The target is a ubiquitin-like domain-containing protein from Actinomycetes: MSNAPDQQSEPGKPDQPGSTLEVTVLSPRHPDPVPFSFPNAMTVGEAAQIVADAFGYAPGTPTFKNAAGEVLDRGKPLRGEHVRDGDVLEFVDVGGGV

The starting antibody Fv, numbered sequentially along each chain: VH: QVQLQQSGPELVKPGVSVKISCKASGYTFSKYEMYWVKQRPGQGLEWIGWIIAYDDSTKYNEKFKGKATLTADTSSSTASMQLSSLTSEDSAVYFCARSYAKTLDYWGQGTSVTVSS VL: DIVLTQSPASLAVSLGQRATISCRASESVSNKLVNYLNWYQQKPGQPPKLLIYRASKLQSGIPARFSGSGSRTDFTLTINPVEADDVATYYCQQGKGQRATFGSGTKLEIK

This is the structural model for those sequences.
Amino acid sequence: MSNAPDQQSEPGKPDQPGSTLEVTVLSPRHPDPVPFSFPNAMTVGEAAQIVADAFGYAPGTPTFKNAAGEVLDRGKPLRGEHVRDGDVLEFVDVGGGV
Amino acid sequence: QVQLQQSGPELVKPGVSVKISCKASGYTFSKYEMYWVKQRPGQGLEWIGWIIAYDDSTKYNEKFKGKATLTADTSSSTASMQLSSLTSEDSAVYFCARSYAKTLDYWGQGTSVTVSS
Amino acid sequence: DIVLTQSPASLAVSLGQRATISCRASESVSNKLVNYLNWYQQKPGQPPKLLIYRASKLQSGIPARFSGSGSRTDFTLTINPVEADDVATYYCQQGKGQRATFGSGTKLEIK
């Protein structure tokens, strides 16, 4: 329940509400939960790659698990996998395993 | 290394517009929000808004809606801010800053705008 | 918007002593997992420089004499010991949500 945002279009962009998601990412190899902001149209794989790069993981095919333990489809947009603002995601490093 | 290089100082008359640029290097420009911050002489920092070039998503401080317009060009790795209808209240140094994990970890050198009659 | 109140507005500290700067938020800038509170140093004619992120994490390249603590609404930046290079203005900043707010600033001087 954020402040009721201005429903009019913002300067410099088309009329599209809620363009980014803020999530908290958990990782077994990173000591603290880390917040990230992603465009909600960004694919799961692109967002996971941002996290992998930020955490220094080796190249691979990373993704996330949601709070229900479901592995998200790398090819779909975050919004298409029903990621919502405030969600907690677990980083999954499938291709970078030891 | 991450670097943000801003355009040079502007001396302008009231009522015109000015466009400030911020050229990024050393990271994937389109994947991170670029913040803009105002600092009047001898005063503190005030958030203007941010843009992410991935899809041109923006968020503005309500105080700056109608004053500032943020754009981004991925092909040149450049974020820009246009300030319209300038008054003396717009005389300030303007910074761009990269957001990473909700922190502003790299800042441009600042662009001074002086509005004088 | 969340208002950040810094105290004191200015502080004079002898070399080698401890400086303590407070930042209080008008509402919580934390959740169960994250403190959305950062600290920056700014010297005249320069951009701000990140010192501390998520309340207590030391940014790479920043000396260990800088530290941060706190949660929710009350946060502290500590400089111990203070060195001459620390003369600057210090700002807290909250990043909760898709918005940002800066504190009013605290000027540190050597006495």

Every structure and every gain, loss or tie below is computed, not measured.

VL Arg54, in CDR-L2, rests against target Val34 and Pro35. Is VL p.Arg54Asn favourable or unfavourable for binding?

Strongly unfavourable, by prediction, so the starting Fv remains the working design. The mutant cannot be placed reliably on the target. Arginine's reach and flat guanidinium group may suit this target strand.

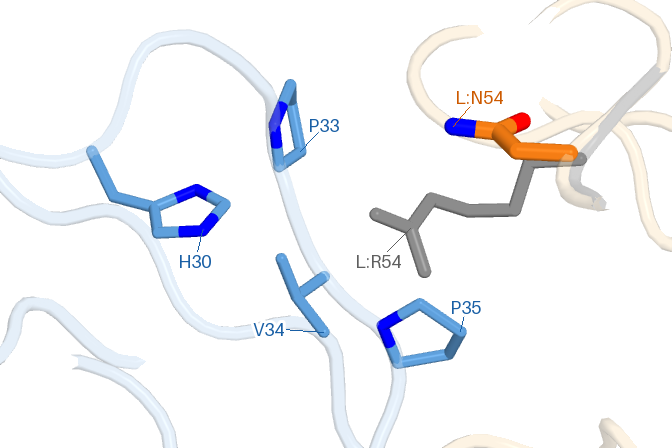
VL p.Arg54Asn overlaid on the earlier pose near target Val34 and Pro35, with the old side chain gray, the new orange and the target blue. In every panel, a dashed line is a polar contact in that particular model; the text follows the consensus of the predictions, so the two can differ.

VL Gly95 only grazes target Glu22. Does binding get worse or better with VL p.Gly95Thr?

Better, the prediction says, and the swap joins the working design. Threonine makes no lasting target contact, so the contacts leave the gain unexplained.

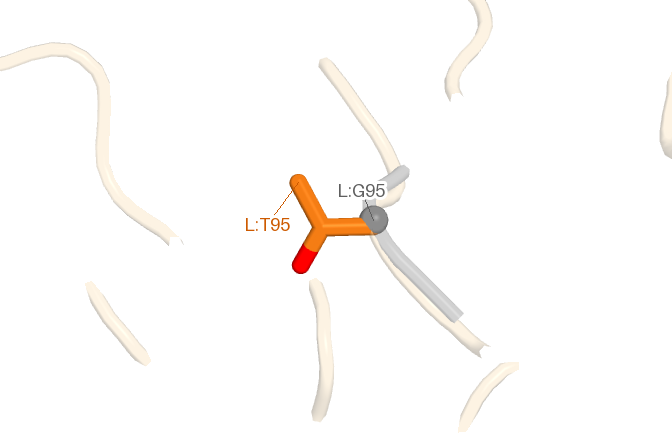
VL p.Gly95Thr, with no target residue near enough to draw.

VH Lys31, in CDR-H1, lies against target Met42 and Ile50. Does VH p.Lys31Phe improve complementarity at the interface?

Yes, predicted binding improves, and the swap is kept. Phenylalanine retains both contacts and adds target Glu46, although hydrogen bonds to target Gly18, Thr20 and Ala54 disappear elsewhere. A broad ring probably covers this largely nonpolar patch of loop and helix better than lysine does.

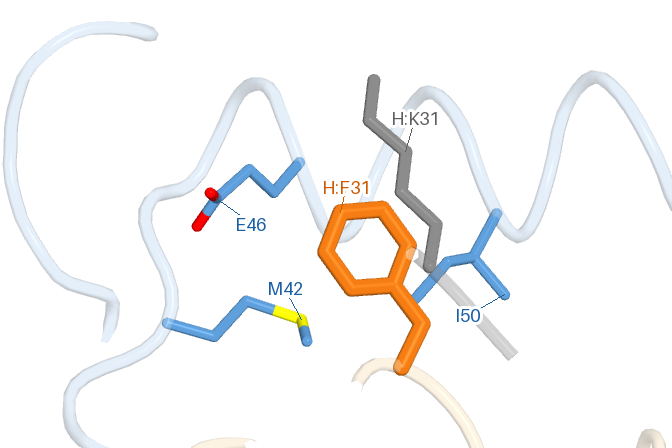
VH p.Lys31Phe with target Met42, Glu46 and Ile50.

VH Lys102, in CDR-H3, touches target Pro35 and Glu22, forming a salt bridge with the latter. Would VH p.Lys102Pro be a gain or a loss for binding?

A large predicted loss, so lysine stays. Proline keeps only Pro35. Elsewhere, hydrogen bonds form to target Glu22 and Thr20, while one to target Ser37 breaks. The missing charge pair is the likely cost, and proline may also distort the loop.

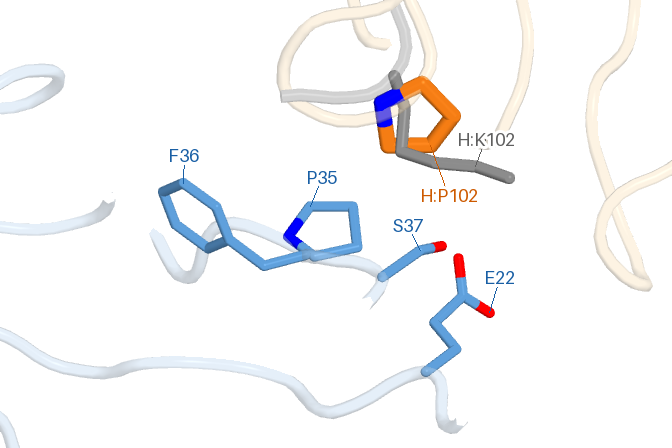
VH p.Lys102Pro with target Glu22 and Pro35.

VH Tyr100, in CDR-H3, sits against Ala54 on a target helix. After VH p.Tyr100Ile, does binding go down?

No, it is predicted to stay level, and the swap is not adopted. Isoleucine still meets target Ala54, while the pose shifts, trading some packing elsewhere for a hydrogen bond to target Thr20. This small contact apparently needs no ring.

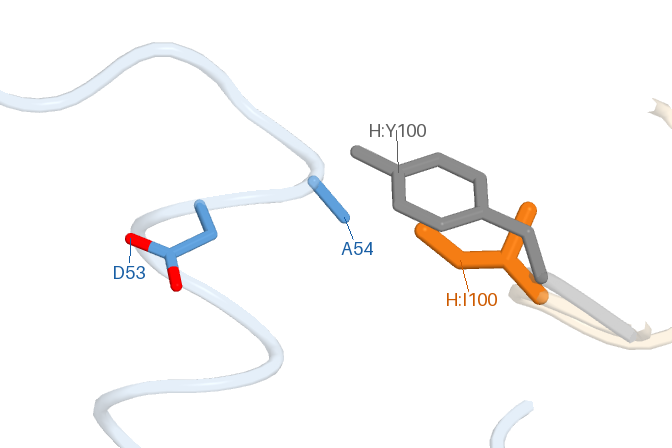
VH p.Tyr100Ile with target Asp53 and Ala54.

VH Ser57, in CDR-H2, brushes target Ser19 and Thr20. How does VH p.Ser57Asp affect recognition of the target?

Predicted recognition suffers badly, and serine stays. No dependable pose emerges, so contacts cannot supply a reason. An added negative charge may be unwelcome near this acidic target.

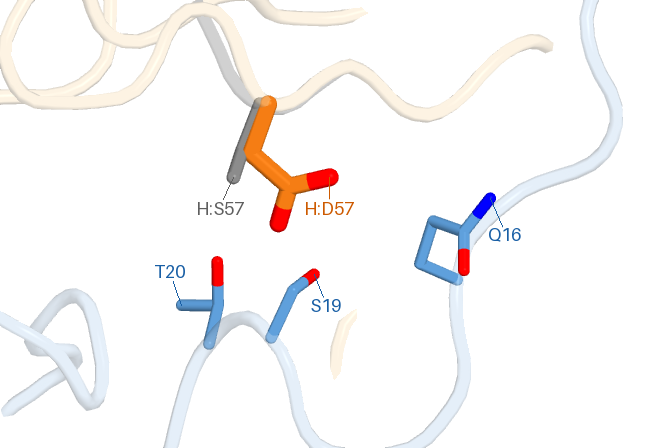
VH p.Ser57Asp overlaid on the earlier pose near target Gln16, Ser19 and Thr20.

VL Gln98, in CDR-L3, contacts target Thr20 and Glu22 and hydrogen-bonds to the Thr20 backbone. Is VL p.Gln98Phe favourable or unfavourable for binding?

Neither; it looks neutral in the model, and glutamine stays. The ring gives up the hydrogen bond but touches target Thr20, Leu21, Glu22 and Asp85. The pose shifts, with VL Tyr36 gaining a hydrogen bond to target Glu22 and VH Glu33 losing its own to target Ser37. Wider packing may offset the lost bonds.

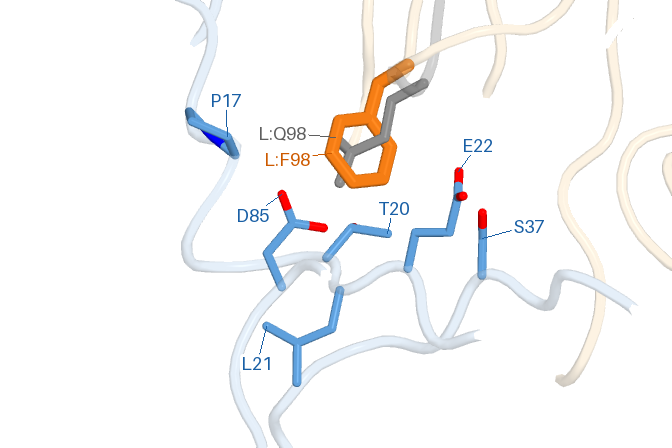
VL p.Gln98Phe with target Thr20, Leu21, Glu22 and Asp85.

VH Phe31 covers target Met42, Glu46 and Ile50, while VL Arg54 meets target Val34 and Pro35. Does binding get worse or better with VH p.Phe31Ile + VL p.Arg54Phe?

Much worse, by prediction, and both swaps are dropped. Isoleucine loses target Glu46, and the new phenylalanine loses target Val34. Thinner packing at either site could be responsible; this mutant cannot separate them.

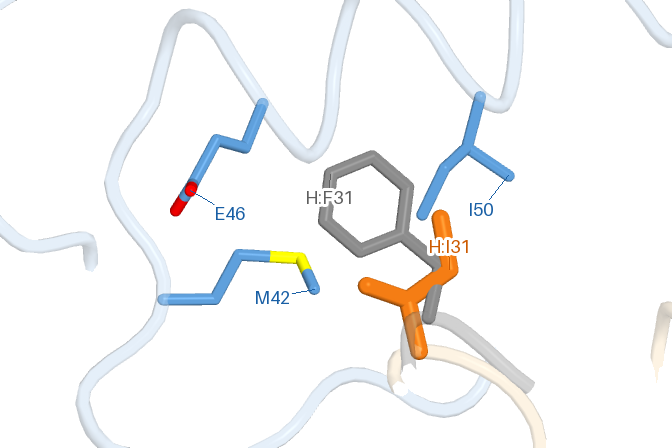
VH p.Phe31Ile with target Met42, Glu46 and Ile50.

With VH Phe31 still on target Met42, Glu46 and Ile50, does VH p.Phe31Leu improve complementarity?

No, predicted binding worsens, and phenylalanine stays. Leucine holds Met42 and Ile50 but misses Glu46, although VH Tyr100 regains a hydrogen bond to the backbone of target Ala54. Hydrophobicity alone seems insufficient without the ring's breadth.

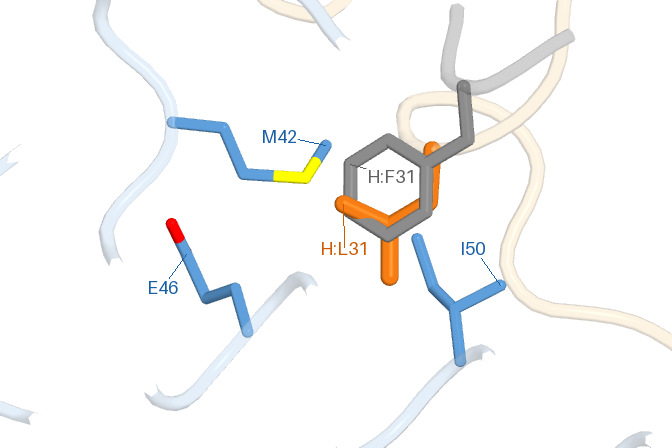
VH p.Phe31Leu with target Met42, Glu46 and Ile50.

VH p.Phe31Met puts a flexible chain where the ring touches those same three target residues. Would it be a gain or a loss?

A predicted loss, leaving the working design unchanged. Methionine touches only target Glu46, and hydrogen bonds recovered elsewhere, to target Ala54 and Thr20, do not compensate. Spanning all three residues at once appears to be what matters.

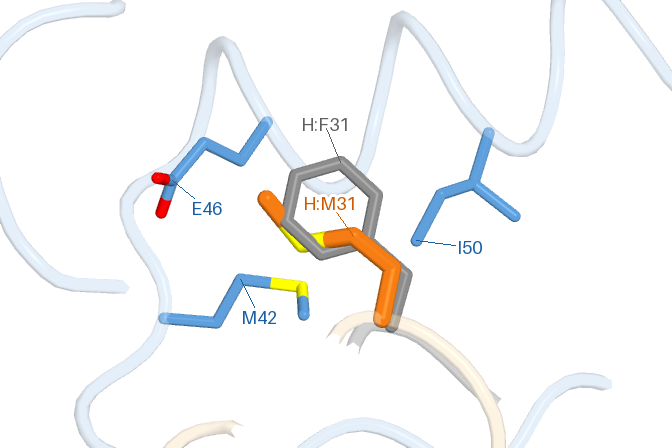
VH p.Phe31Met with target Met42, Glu46 and Ile50.

VL Tyr36, in CDR-L1, leans on target Pro35. Does binding fall after VL p.Tyr36His?

No, computed binding holds about level, and tyrosine is retained. Histidine keeps the Pro35 contact, though VH Lys102 loses its packing against target Glu22. A smaller ring probably offers the proline an adequate flat face.

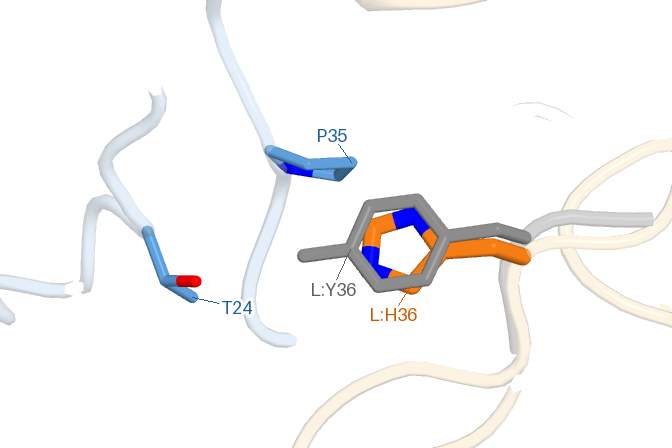
VL p.Tyr36His with target Thr24 and Pro35.

VL Arg54 lies along target Val34 and Pro35. What does VL p.Arg54Lys do to recognition?

Recognition suffers greatly in the prediction, so arginine stays. Lysine exchanges both contacts for a hydrogen bond to the backbone of target Pro33. Elsewhere, a hydrogen bond to target Ser37 goes and one to target Ala54 returns. Since the charge is conserved, arginine's shape is probably what counts.

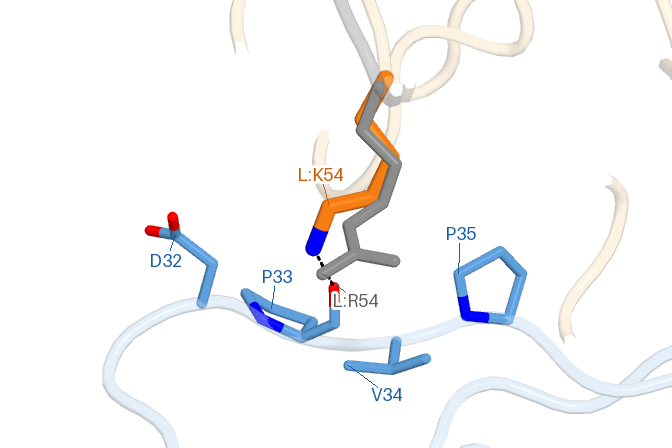
VL p.Arg54Lys with target Pro33, Val34 and Pro35.

VH Tyr32, in CDR-H1, contacts target Ile50, and VH Thr58, in CDR-H2, just reaches target Asp15. Is VH p.Tyr32Trp + VH p.Thr58Arg favourable or unfavourable for binding?

Very unfavourable, as computed, and neither swap is kept. The mutant has no trustworthy pose from which to read contacts. Both side chains grow, so crowding is plausible, but neither can be singled out.

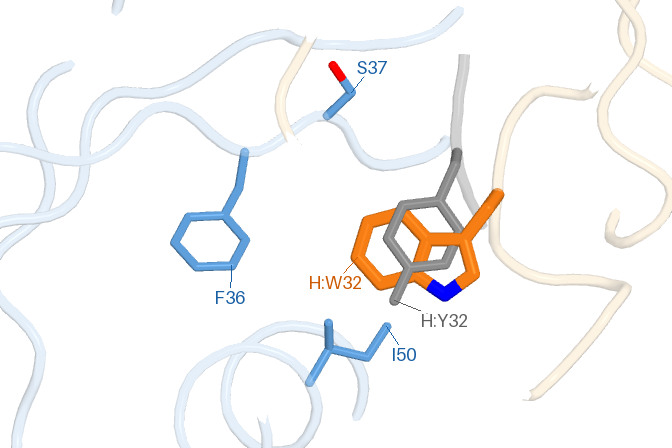
VH p.Tyr32Trp with target Phe36, Ser37 and Ile50.

VH Glu33, in CDR-H1, hydrogen-bonds to target Ser37 and sits near the like-charged target Glu22. VH Lys102 pairs with that glutamate and touches target Pro35. Does binding get worse or better with VH p.Glu33Pro + VH p.Lys102Gly?

Far worse, the model suggests, and the pair is discarded. In a shifted pose, proline has no stable target contact and glycine merely skims Pro35. Losing the hydrogen bond and salt bridge together probably outweighs any relief from charge repulsion.

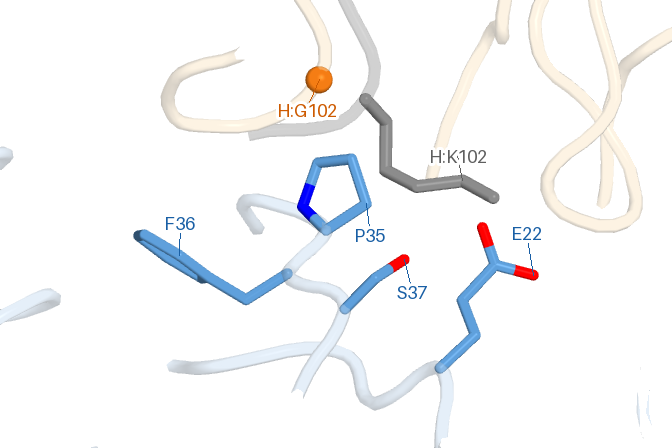
VH p.Lys102Gly with target Glu22, Pro35 and Ser37.

VH Tyr54, in CDR-H2, nestles against target Pro39, Ala41, Met42 and Glu46, hydrogen-bonding to that glutamate. Does VH p.Tyr54Ile improve complementarity?

No, predicted binding worsens sharply, and tyrosine stays. Isoleucine scarcely reaches Pro39 and Met42. The pose moves, costing VH Phe31 its contact with target Glu46 and VH Glu33 its bond to target Ser37. Tyrosine's ring and hydroxyl likely anchor this region.

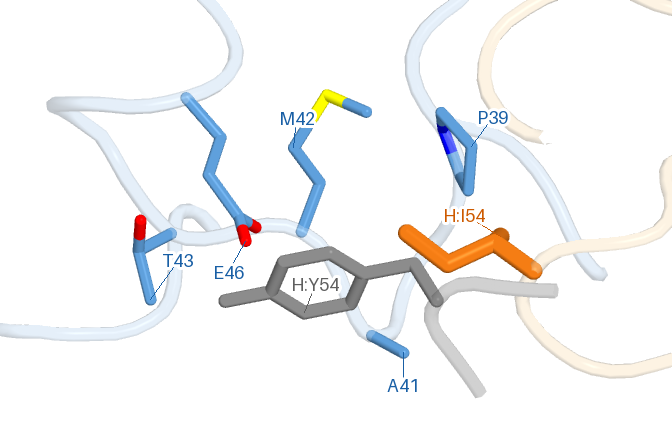
VH p.Tyr54Ile with target Pro39, Ala41, Met42 and Glu46.

In CDR-H3, VH Tyr100 touches target Ala54, while VH Thr103 has no consistent target contact. After VH p.Tyr100Asn + VH p.Thr103Lys, does binding go down?

No, it is predicted to go up, and both swaps enter the working design. Asparagine lightly brushes target Phe36 and Ala54, lysine finds no steady target partner, and some packing on target Glu22 and Val88 is lost. These contacts do not explain the gain. Added positive charge might suit the acidic target, but neither swap can be credited alone.

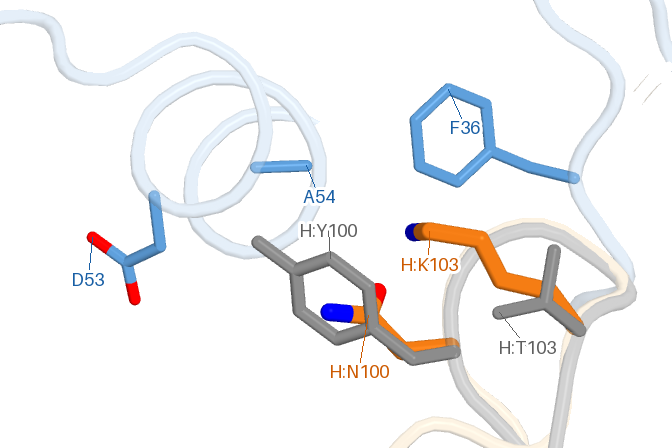
VH p.Tyr100Asn + VH p.Thr103Lys with target Phe36, Asp53 and Ala54.

The best design overall carries VH p.Lys31Phe + VH p.Tyr100Asn + VH p.Thr103Lys + VL p.Gly95Thr. Its interface is modelled with confidence, and it is predicted to bind far better than the starting Fv.

Its sequence is: VH: QVQLQQSGPELVKPGVSVKISCKASGYTFSFYEMYWVKQRPGQGLEWIGWIIAYDDSTKYNEKFKGKATLTADTSSSTASMQLSSLTSEDSAVYFCARSNAKKLDYWGQGTSVTVSS VL: DIVLTQSPASLAVSLGQRATISCRASESVSNKLVNYLNWYQQKPGQPPKLLIYRASKLQSGIPARFSGSGSRTDFTLTINPVEADDVATYYCQQTKGQRATFGSGTKLEIK

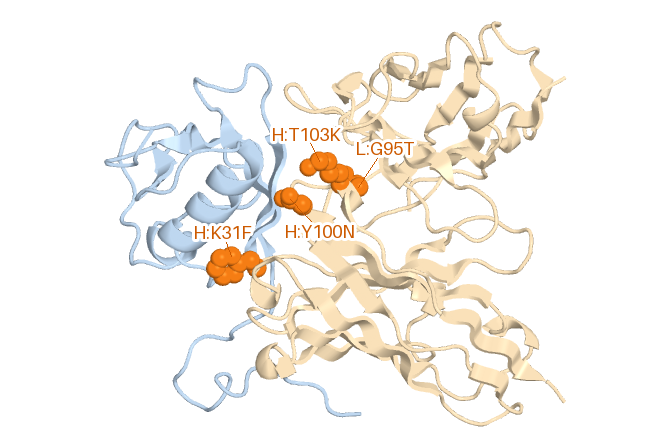
The whole final complex, with the target pale blue, the binder pale orange and side chains that differ from the start as orange spheres.

Against this target, the predictions favour two aromatic residues around target Met42 and Glu46: VH Phe31, which also reaches target Ile50, and VH Tyr54, which adds a hydrogen bond. Along the target's strands, they favour VH Lys102 paired with Glu22 and VL Arg54 lying over Val34 and Pro35. The bond from VH Glu33 to target Ser37 persists in the best design, though one mutant loses it without a net cost.

There is more latitude at VL positions 36 and 98 and at VH position 100, and predicted gains can come with little direct contact, as with VL Thr95 and the VH Asn100 and Lys103 pair. The predictions argue against aliphatic replacements at VH 31 or 54, removing the lysine at VH 102, aspartate at VH 57, and replacing VL Arg54, even with lysine.